Designing a minibinder against a thioredoxin family protein

How does a small protein hold on to a surface where oily side chains lie among charged ones? Burying nonpolar atoms is generally favorable, but stripping water from a charge is costly unless it finds a partner. That is the problem posed by this site on a thioredoxin family protein from the Bacteroidota/Chlorobiota group.

The target sequence is: MKRLSFYFYPIFFAIILSQIFYGCSAPKKIAVKVNEHMEVGWTPRTIFQSPSYASWFDTAYSNYEPEFEYIENLKVMQENVEIIVVYATWCSDSKREMPRFFKIMDEIKFPPDRITLIAVDRTMKIPEGIKDEYGITNVPTFIIKYKDMEIGRIIENPKETIEHDLYEYLSPFFPSN

The starting binder, with 65 residues and three helices, is: MTEEEKERYQDIMIELFFEWLESQGLDPSKMSSLEKREWYKKLFMGDYPEEKEEVFAEAFRRLAE

This is the structural model for those sequences.
């Protein structure tokens, strides 16, 4: 039940989000409207299907070929893993890495309900709780958690590839053999 | 490894990580998520290669009990 947080913006949310908090799962409507302009907000993945994003998202998604070895390992490295992603549709690093991230998540069949997506606008406004807990300064930031403990993060671009970096962070908890 | 053994191994790894933090003079119950992440990285991806290997060895030893 972490997907729709009770993050409250009394000034802005009073107009737009009253129905969102009450319905907790009425996310379909919220997803489409939220993508237009939220100061800070949780988004569904379907935001990337909108016309303004789909062209670059779909092309990069289709063109990315994750490294097979890491994909096979990651398929069995998912228990108790959660990923928080802070990103921006206007940021070139996010436009590059978000399709790659989702290609990898799809190939390993990572549960969507364990991925939290947080979009930021050009002012870099982040929900107060997330900013305080994680100290986000750049986008995209992928925060990898195991049993609620942050074990790693990828900031702007991976050290190697996203799938390689994920493997390195997770492997202490998932022995190969 | 059975699913039960995998779960036990993972619990042991968390225990060993917290024990290692204590050996560094830290109290895991008082550390923020960010602080724990920085020390996790130091142990598994940084400057403690011998301690990392000792943690793996001890984890498998406890699993075999």
């Amino acid at each position: 039940m972490k997907r729709l947080s009770f993050y409250f913006y009394p000034i802005f949310f009073a107009i737009i989000l009253s129905q969102i908090f009450y319905g907790c799962s009425a996310p379909k409507k919220i997803a489409v409207k939220v993508n237009e302009h939220m100061e800070v907000g949780w988004t569904p993945r379907t935001i990337f299907q909108s016309p303004s994003y789909a062209s670059w998202f779909d092309t990069a998604y289709s063109n990315y070929e994750p490294e097979f070895e890491y994909i096979e390992n990651l398929k069995v490295m998912q228990e108790n893993v959660e990923i928080i992603v802070v990103y921006a549709t206007w940021c070139s690093d996010s436009k590059r890495e978000m399709p790659r991230f989702f290609k990898i998540m799809d190939e390993i069949k990572f549960p969507p309900d364990r991925i939290t997506l947080i979009a930021v606008d050009r002012t870099m406004k982040i929900p107060e709780g997330i900013k305080d807990e994680y100290g986000i300064t750049n986008v995209p930031t992928f925060i990898i958690k195991y049993k609620d403990m942050e074990i790693g993060r990828i900031i702007e671009n991976p050290k190697e590839t996203i799938e390689h970096d994920l493997y390195e962070y997770l492997s202490p908890f998932f022995p190969s053999n | 490894m059975t699913e039960e053994e995998k779960e036990r191994y993972q619990d042991i790894m968390i225990e060993l990580f917290f024990e290692w933090l204590e050996s560094q003079g830290l109290d895991p119950s008082k550390m923020s998520s960010l602080e724990k992440r920085e020390w996790y990285k130091k142990l598994f991806m940084g400057d403690y290669p011998e301690e990392k290997e000792e943690v793996f060895a001890e984890a498998f030893r406890r699993l075999a009990e």

All structures and binding effects here are a model's computed estimates, presumably reasonable but not measured. Each variant is made from, and compared with, the best design so far, called the parent. The first parent is the starting binder, which has no reliable placement on the target.

1. Does p.Asp11Thr help or hurt? It is predicted to hurt. The edit replaces a negative charge in the binder's first helix with a neutral, branched side chain that generally suits helices less well. Neither design docks convincingly, so no contact explains the decline. Asp11 stays.

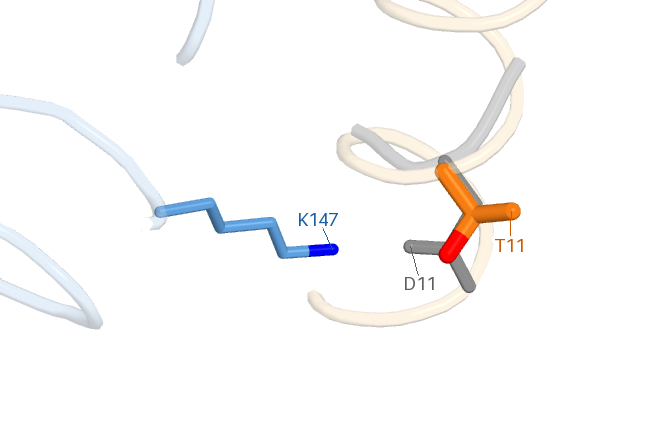
The p.Asp11Thr edit, with the old side chain in gray, the new one in orange and target Lys147 in blue. Dashes in these pictures mark polar contacts in a single prediction; the discussion ignores those that don't recur across predictions.

2. Does p.Met45Phe weaken or strengthen binding to the target? It weakens predicted binding. A flexible nonpolar side chain in a binder loop becomes a rigid aromatic ring. With both placements uncertain, we cannot tell what the ring meets, and the parent is kept.

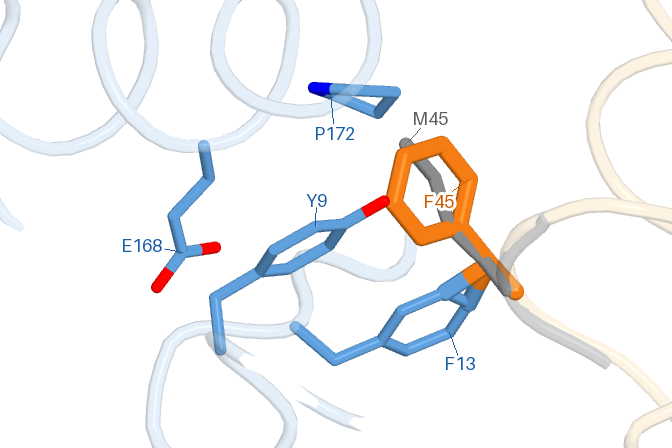
The p.Met45Phe edit, with target Tyr9, Phe13, Glu168 and Pro172.

3. Is p.Tyr40Arg a gain, a loss or a wash? The prediction is a loss. The binder's second helix trades an aromatic ring for a long, positively charged side chain and still finds no definite place on the target. Tyr40 remains.

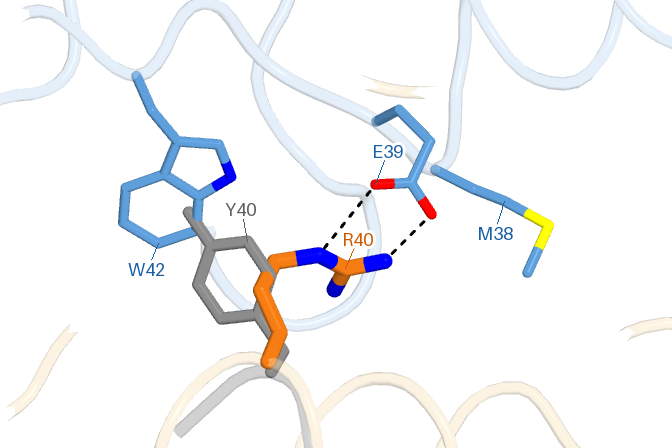
The p.Tyr40Arg edit, with target Met38, Glu39 and Trp42.

4. Does p.Tyr9His make the binder hold the target better? No, modelled binding is worse. Histidine puts a smaller, more polar ring on the first helix. It offers less surface to bury, though there is no trustworthy interface on which to check that explanation. The binder keeps Tyr9.

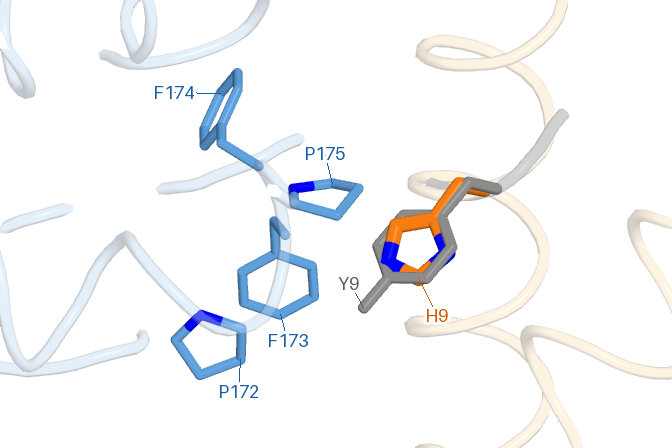
The p.Tyr9His edit, with target Pro172, Phe173, Phe174 and Pro175.

5. If we make p.Met45Lys, do we lose affinity? Yes, predicted affinity falls. A positive charge, like the aromatic ring before it, fails to improve on methionine in this binder loop. The docking remains unresolved, leaving the cause unknown, and the edit is dropped.

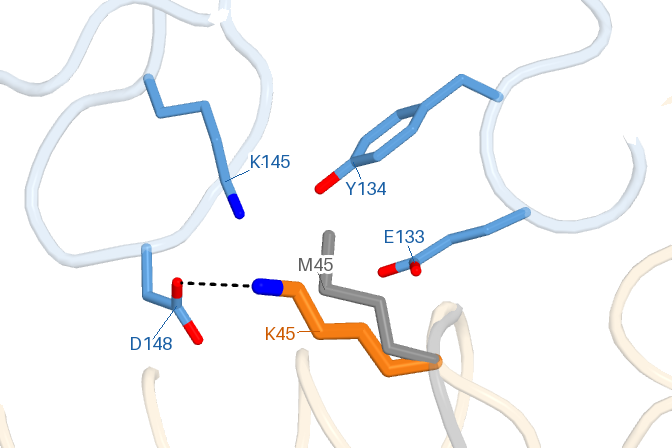
The p.Met45Lys edit, with target Glu133, Tyr134, Lys145 and Asp148.

6. Should we expect p.Tyr40Asp to boost binding? No, expect a decline. Aspartate is short, negatively charged and a poor helix former, so it might cost the second helix both packing surface and stability. No dependable contacts support either idea. The parent stands.

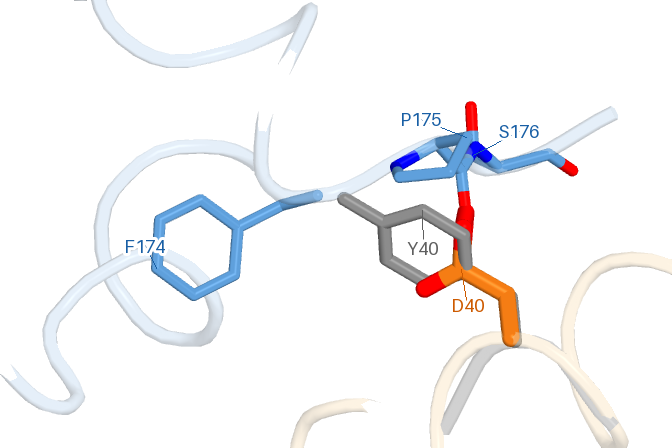
The p.Tyr40Asp edit, with target Phe174, Pro175 and Ser176.

7. Does p.Tyr40Glu help or hurt? In the model it hurts, and the binder remains unplaced. Glutamate suits helices, as arginine does, so helix preference alone cannot explain all three results at binder position 40. Exchanging a ring for a charge is the likelier common cause. Tyrosine stays.

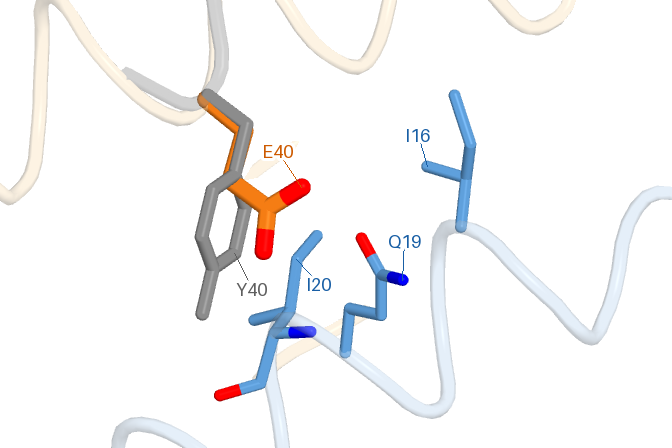
The p.Tyr40Glu edit, with target Ile16, Gln19 and Ile20.

8. Does p.Gln10Lys weaken or strengthen binding? It weakens computed binding. A neutral amide on the first helix becomes a flexible chain with a positive tip. Neither design has a settled interface to show why this fares worse, and the binder retains Gln10.

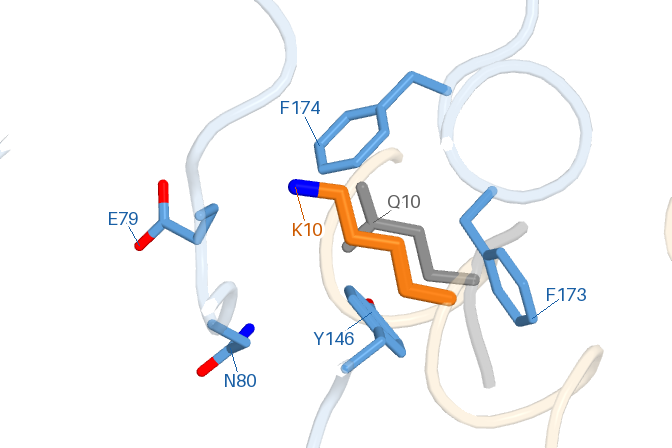
The p.Gln10Lys edit, with target Glu79, Asn80, Tyr146, Phe173 and Phe174.

9. Is p.Lys36Met a gain, a loss or a wash? It is a large predicted gain. Where the parent has no clear placement, the variant docks with confidence, and Met36 on its second helix rests against target Met149. Methionine has much of lysine's reach without its charge, so it plausibly covers this nonpolar spot without the cost of taking an ammonium group out of water. This variant becomes the parent.

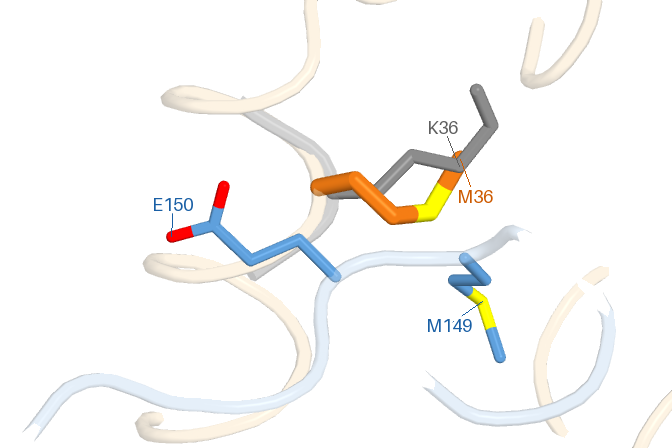
The p.Lys36Met edit, with target Met149 and Glu150.

10. Does p.Met45Gln make the binder hold the target better? No, it is predicted to bind worse. In the parent, loop residue Met45 lies against target Glu168 and Tyr169. Glutamine keeps the Tyr169 contact but replaces the packing on Glu168 with a hydrogen bond to its backbone. Binder Glu7 also comes close to target Glu79, a like charge. The new bond apparently does not repay the lost packing and possible repulsion, so Met45 stays.

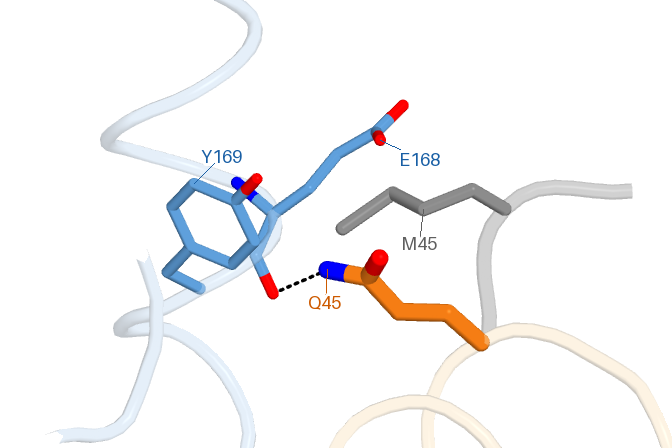
The p.Met45Gln edit, with target Glu168 and Tyr169.

11. If we make p.Met13Phe, do we lose affinity? Yes, predicted affinity falls sharply. Met13, on the binder's first helix, nestles against target Pro172 and Phe173, whereas with phenylalanine the binder can no longer be placed reliably. Both side chains are nonpolar, which suggests a problem of shape: a stiff ring may not fit where a flexible chain does. The parent is kept.

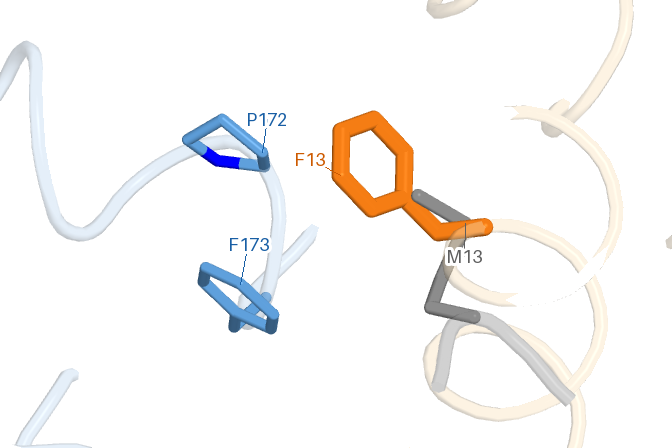
The p.Met13Phe edit, with target Pro172 and Phe173.

12. Should we expect p.Tyr40Leu to boost binding? No, expect a steep decline. From the second helix, binder Tyr40 touches target Ile151, Pro172 and Phe173 and hydrogen bonds to the backbone of target Tyr169. Leucine is shorter and has no hydroxyl, and with it the docking becomes uncertain. Since charged replacements also fare worse in the starting binder, this position probably needs tyrosine's broad ring, its polar tip or both. Tyr40 remains.

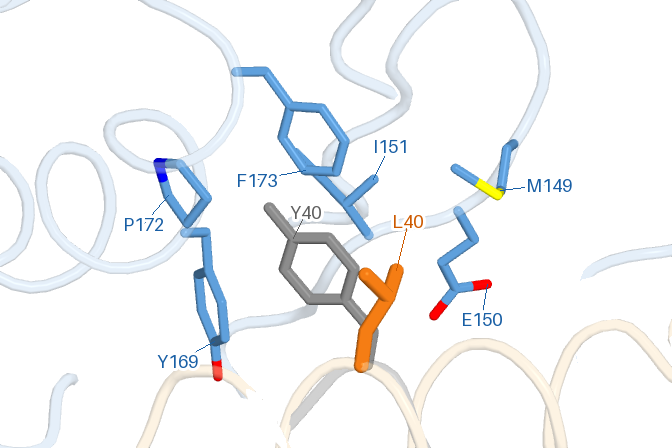
The p.Tyr40Leu edit, with target Ile151, Tyr169, Pro172 and Phe173 among the residues drawn.

13. Does p.Phe56Asn help or hurt? It is predicted to hurt badly. Phe56, on the binder's third helix, leans on target Pro172, while the small, polar asparagine makes no lasting contact. The binder shifts, and its Tyr9 loses both a hydrogen bond to the backbone of target Pro172 and its packing against target Phe173. The Phe56 ring seems to brace more than its own contact, and it is retained.

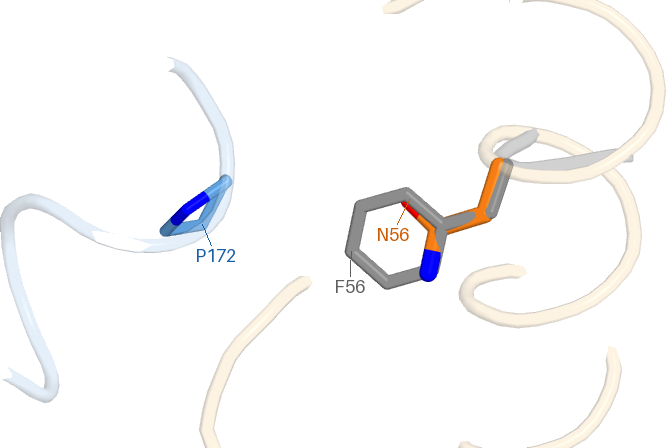
The p.Phe56Asn edit, with target Pro172.

14. Does p.Phe60Ile weaken or strengthen binding? Neither, as predicted binding is about steady. Phe60, also on the binder's third helix, only grazes target Pro175, and isoleucine has no consistent contact with the target. There is presumably little to lose at this edge of the interface. With no clear gain, the parent stays.

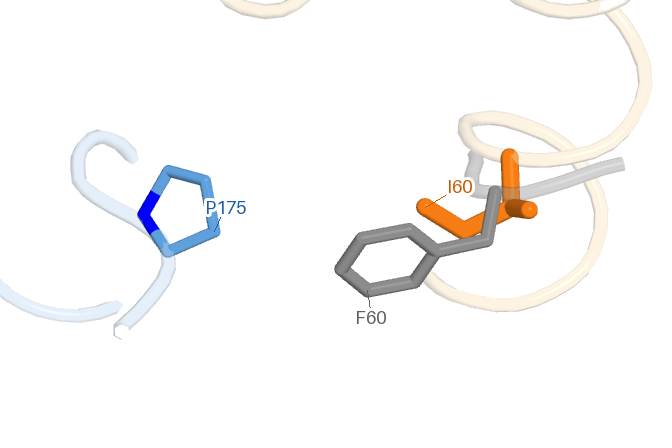
The p.Phe60Ile edit, with target Pro175.

15. Is p.Gln10Arg a gain, a loss or a wash? It is a predicted gain. On the first helix, binder Gln10 touches and hydrogen bonds to target Tyr146 and also bonds to the backbone of target Phe173. Arginine gives up that backbone bond, keeps both Tyr146 interactions and adds packing against target Glu79, Phe173 and Phe174. The binder shifts, with its Phe60 now resting on target Pro175 and its Met1 leaving that residue. Lysine's earlier decline suggests that arginine's reach and flat end group matter more than charge alone, although the parents differ. Arg10 is carried forward.

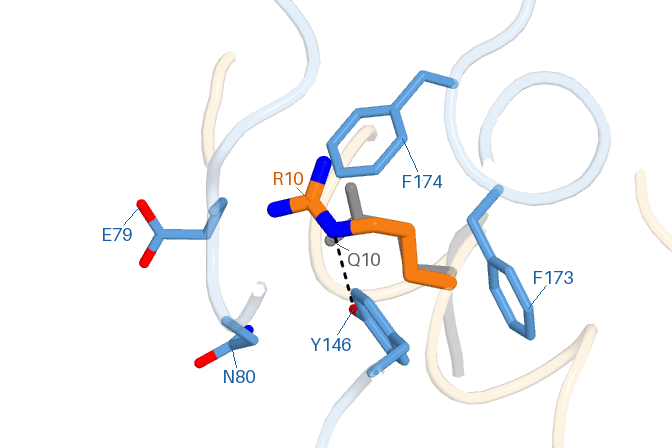
The p.Gln10Arg edit, with target Glu79, Asn80, Tyr146, Phe173 and Phe174.

16. Does p.Arg10Phe make the binder hold the target better? No, modelled binding is far worse. A ring might seem a natural partner for target Tyr146, Phe173 and Phe174, yet the variant has no dependable placement. Phenylalanine cannot make arginine's hydrogen bond to Tyr146 and is a poorer neighbor for target Glu79, which may explain the loss. The binder keeps Arg10.

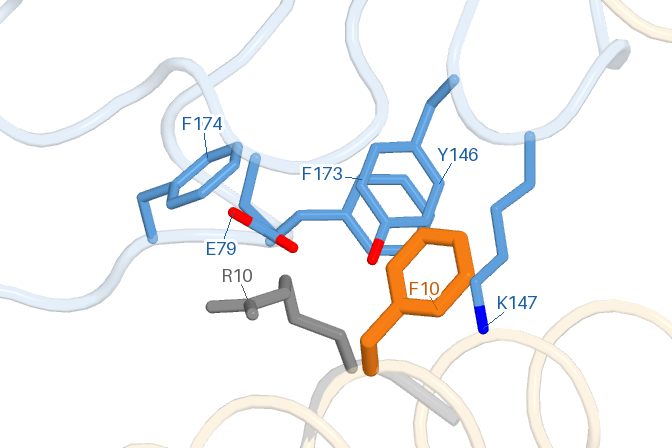
The p.Arg10Phe edit, with target Glu79, Tyr146, Lys147, Phe173 and Phe174.

17. If we make p.Arg37Ala, do we lose affinity? No, predicted affinity rises greatly. Arg37, on the binder's second helix, lies against target Glu150, Gly152 and Arg153. It forms a salt bridge with Glu150 but also holds its positive charge close to that of Arg153. Alanine touches only Glu150. As the binder resettles, its Ser33, Leu34 and Met45 pick up packing against target Glu150, Arg153 and Glu168, respectively. Relief from repulsion or crowding probably outweighs the lost salt bridge, and the edit is kept.

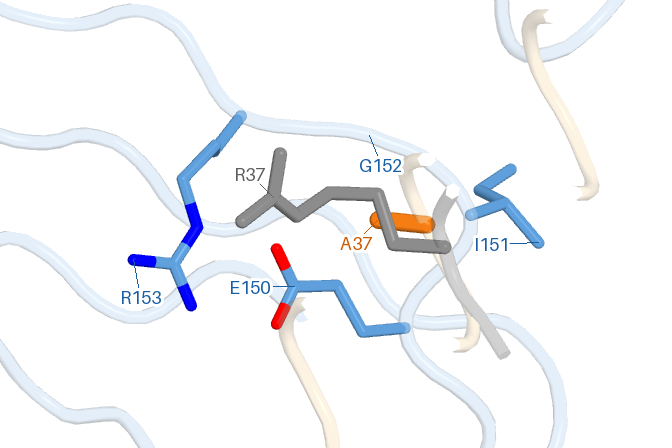
The p.Arg37Ala edit, with target Glu150, Ile151, Gly152 and Arg153.

The best design overall is p.Gln10Arg + p.Lys36Met + p.Arg37Ala. It has a confidently modelled interface and is predicted to bind far better than the start.

Its sequence is: MTEEEKERYRDIMIELFFEWLESQGLDPSKMSSLEMAEWYKKLFMGDYPEEKEEVFAEAFRRLAE

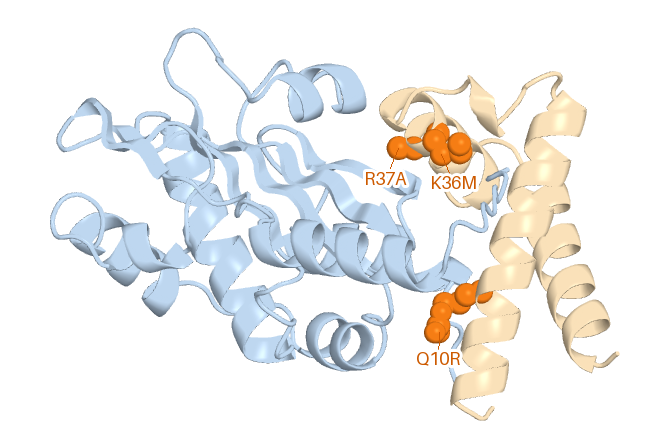
The whole final complex, with the target in pale blue, the binder in pale orange and the side chains that differ from the start as orange spheres.

So what does this target want from a binder? The predictions favor well-fitted nonpolar cover for two patches. Around target Pro172 and Phe173, they favor a flexible methionine at binder position 13, a tyrosine that both packs and hydrogen bonds at 40, and a phenylalanine at 56, with binder Tyr9 and Phe44 alongside. At target Met149, they favor methionine over lysine at binder position 36, joined by the untested binder residues Phe17 and Phe18.

Around these patches, the predictions favor a long, hydrogen-bonding arginine at binder position 10, a small, neutral alanine at 37 and methionine at 45. The final model also shows a salt bridge from binder Asp11 to target Lys147 and a hydrogen bond from binder Ser33 to target Glu150, while binder position 60 appears to tolerate isoleucine.

The same predictions argue against a rigid phenylalanine at binder positions 10 or 13, against giving up the rings at 40 and 56, and against a bulky positive side chain near target Arg153, even one that makes a salt bridge.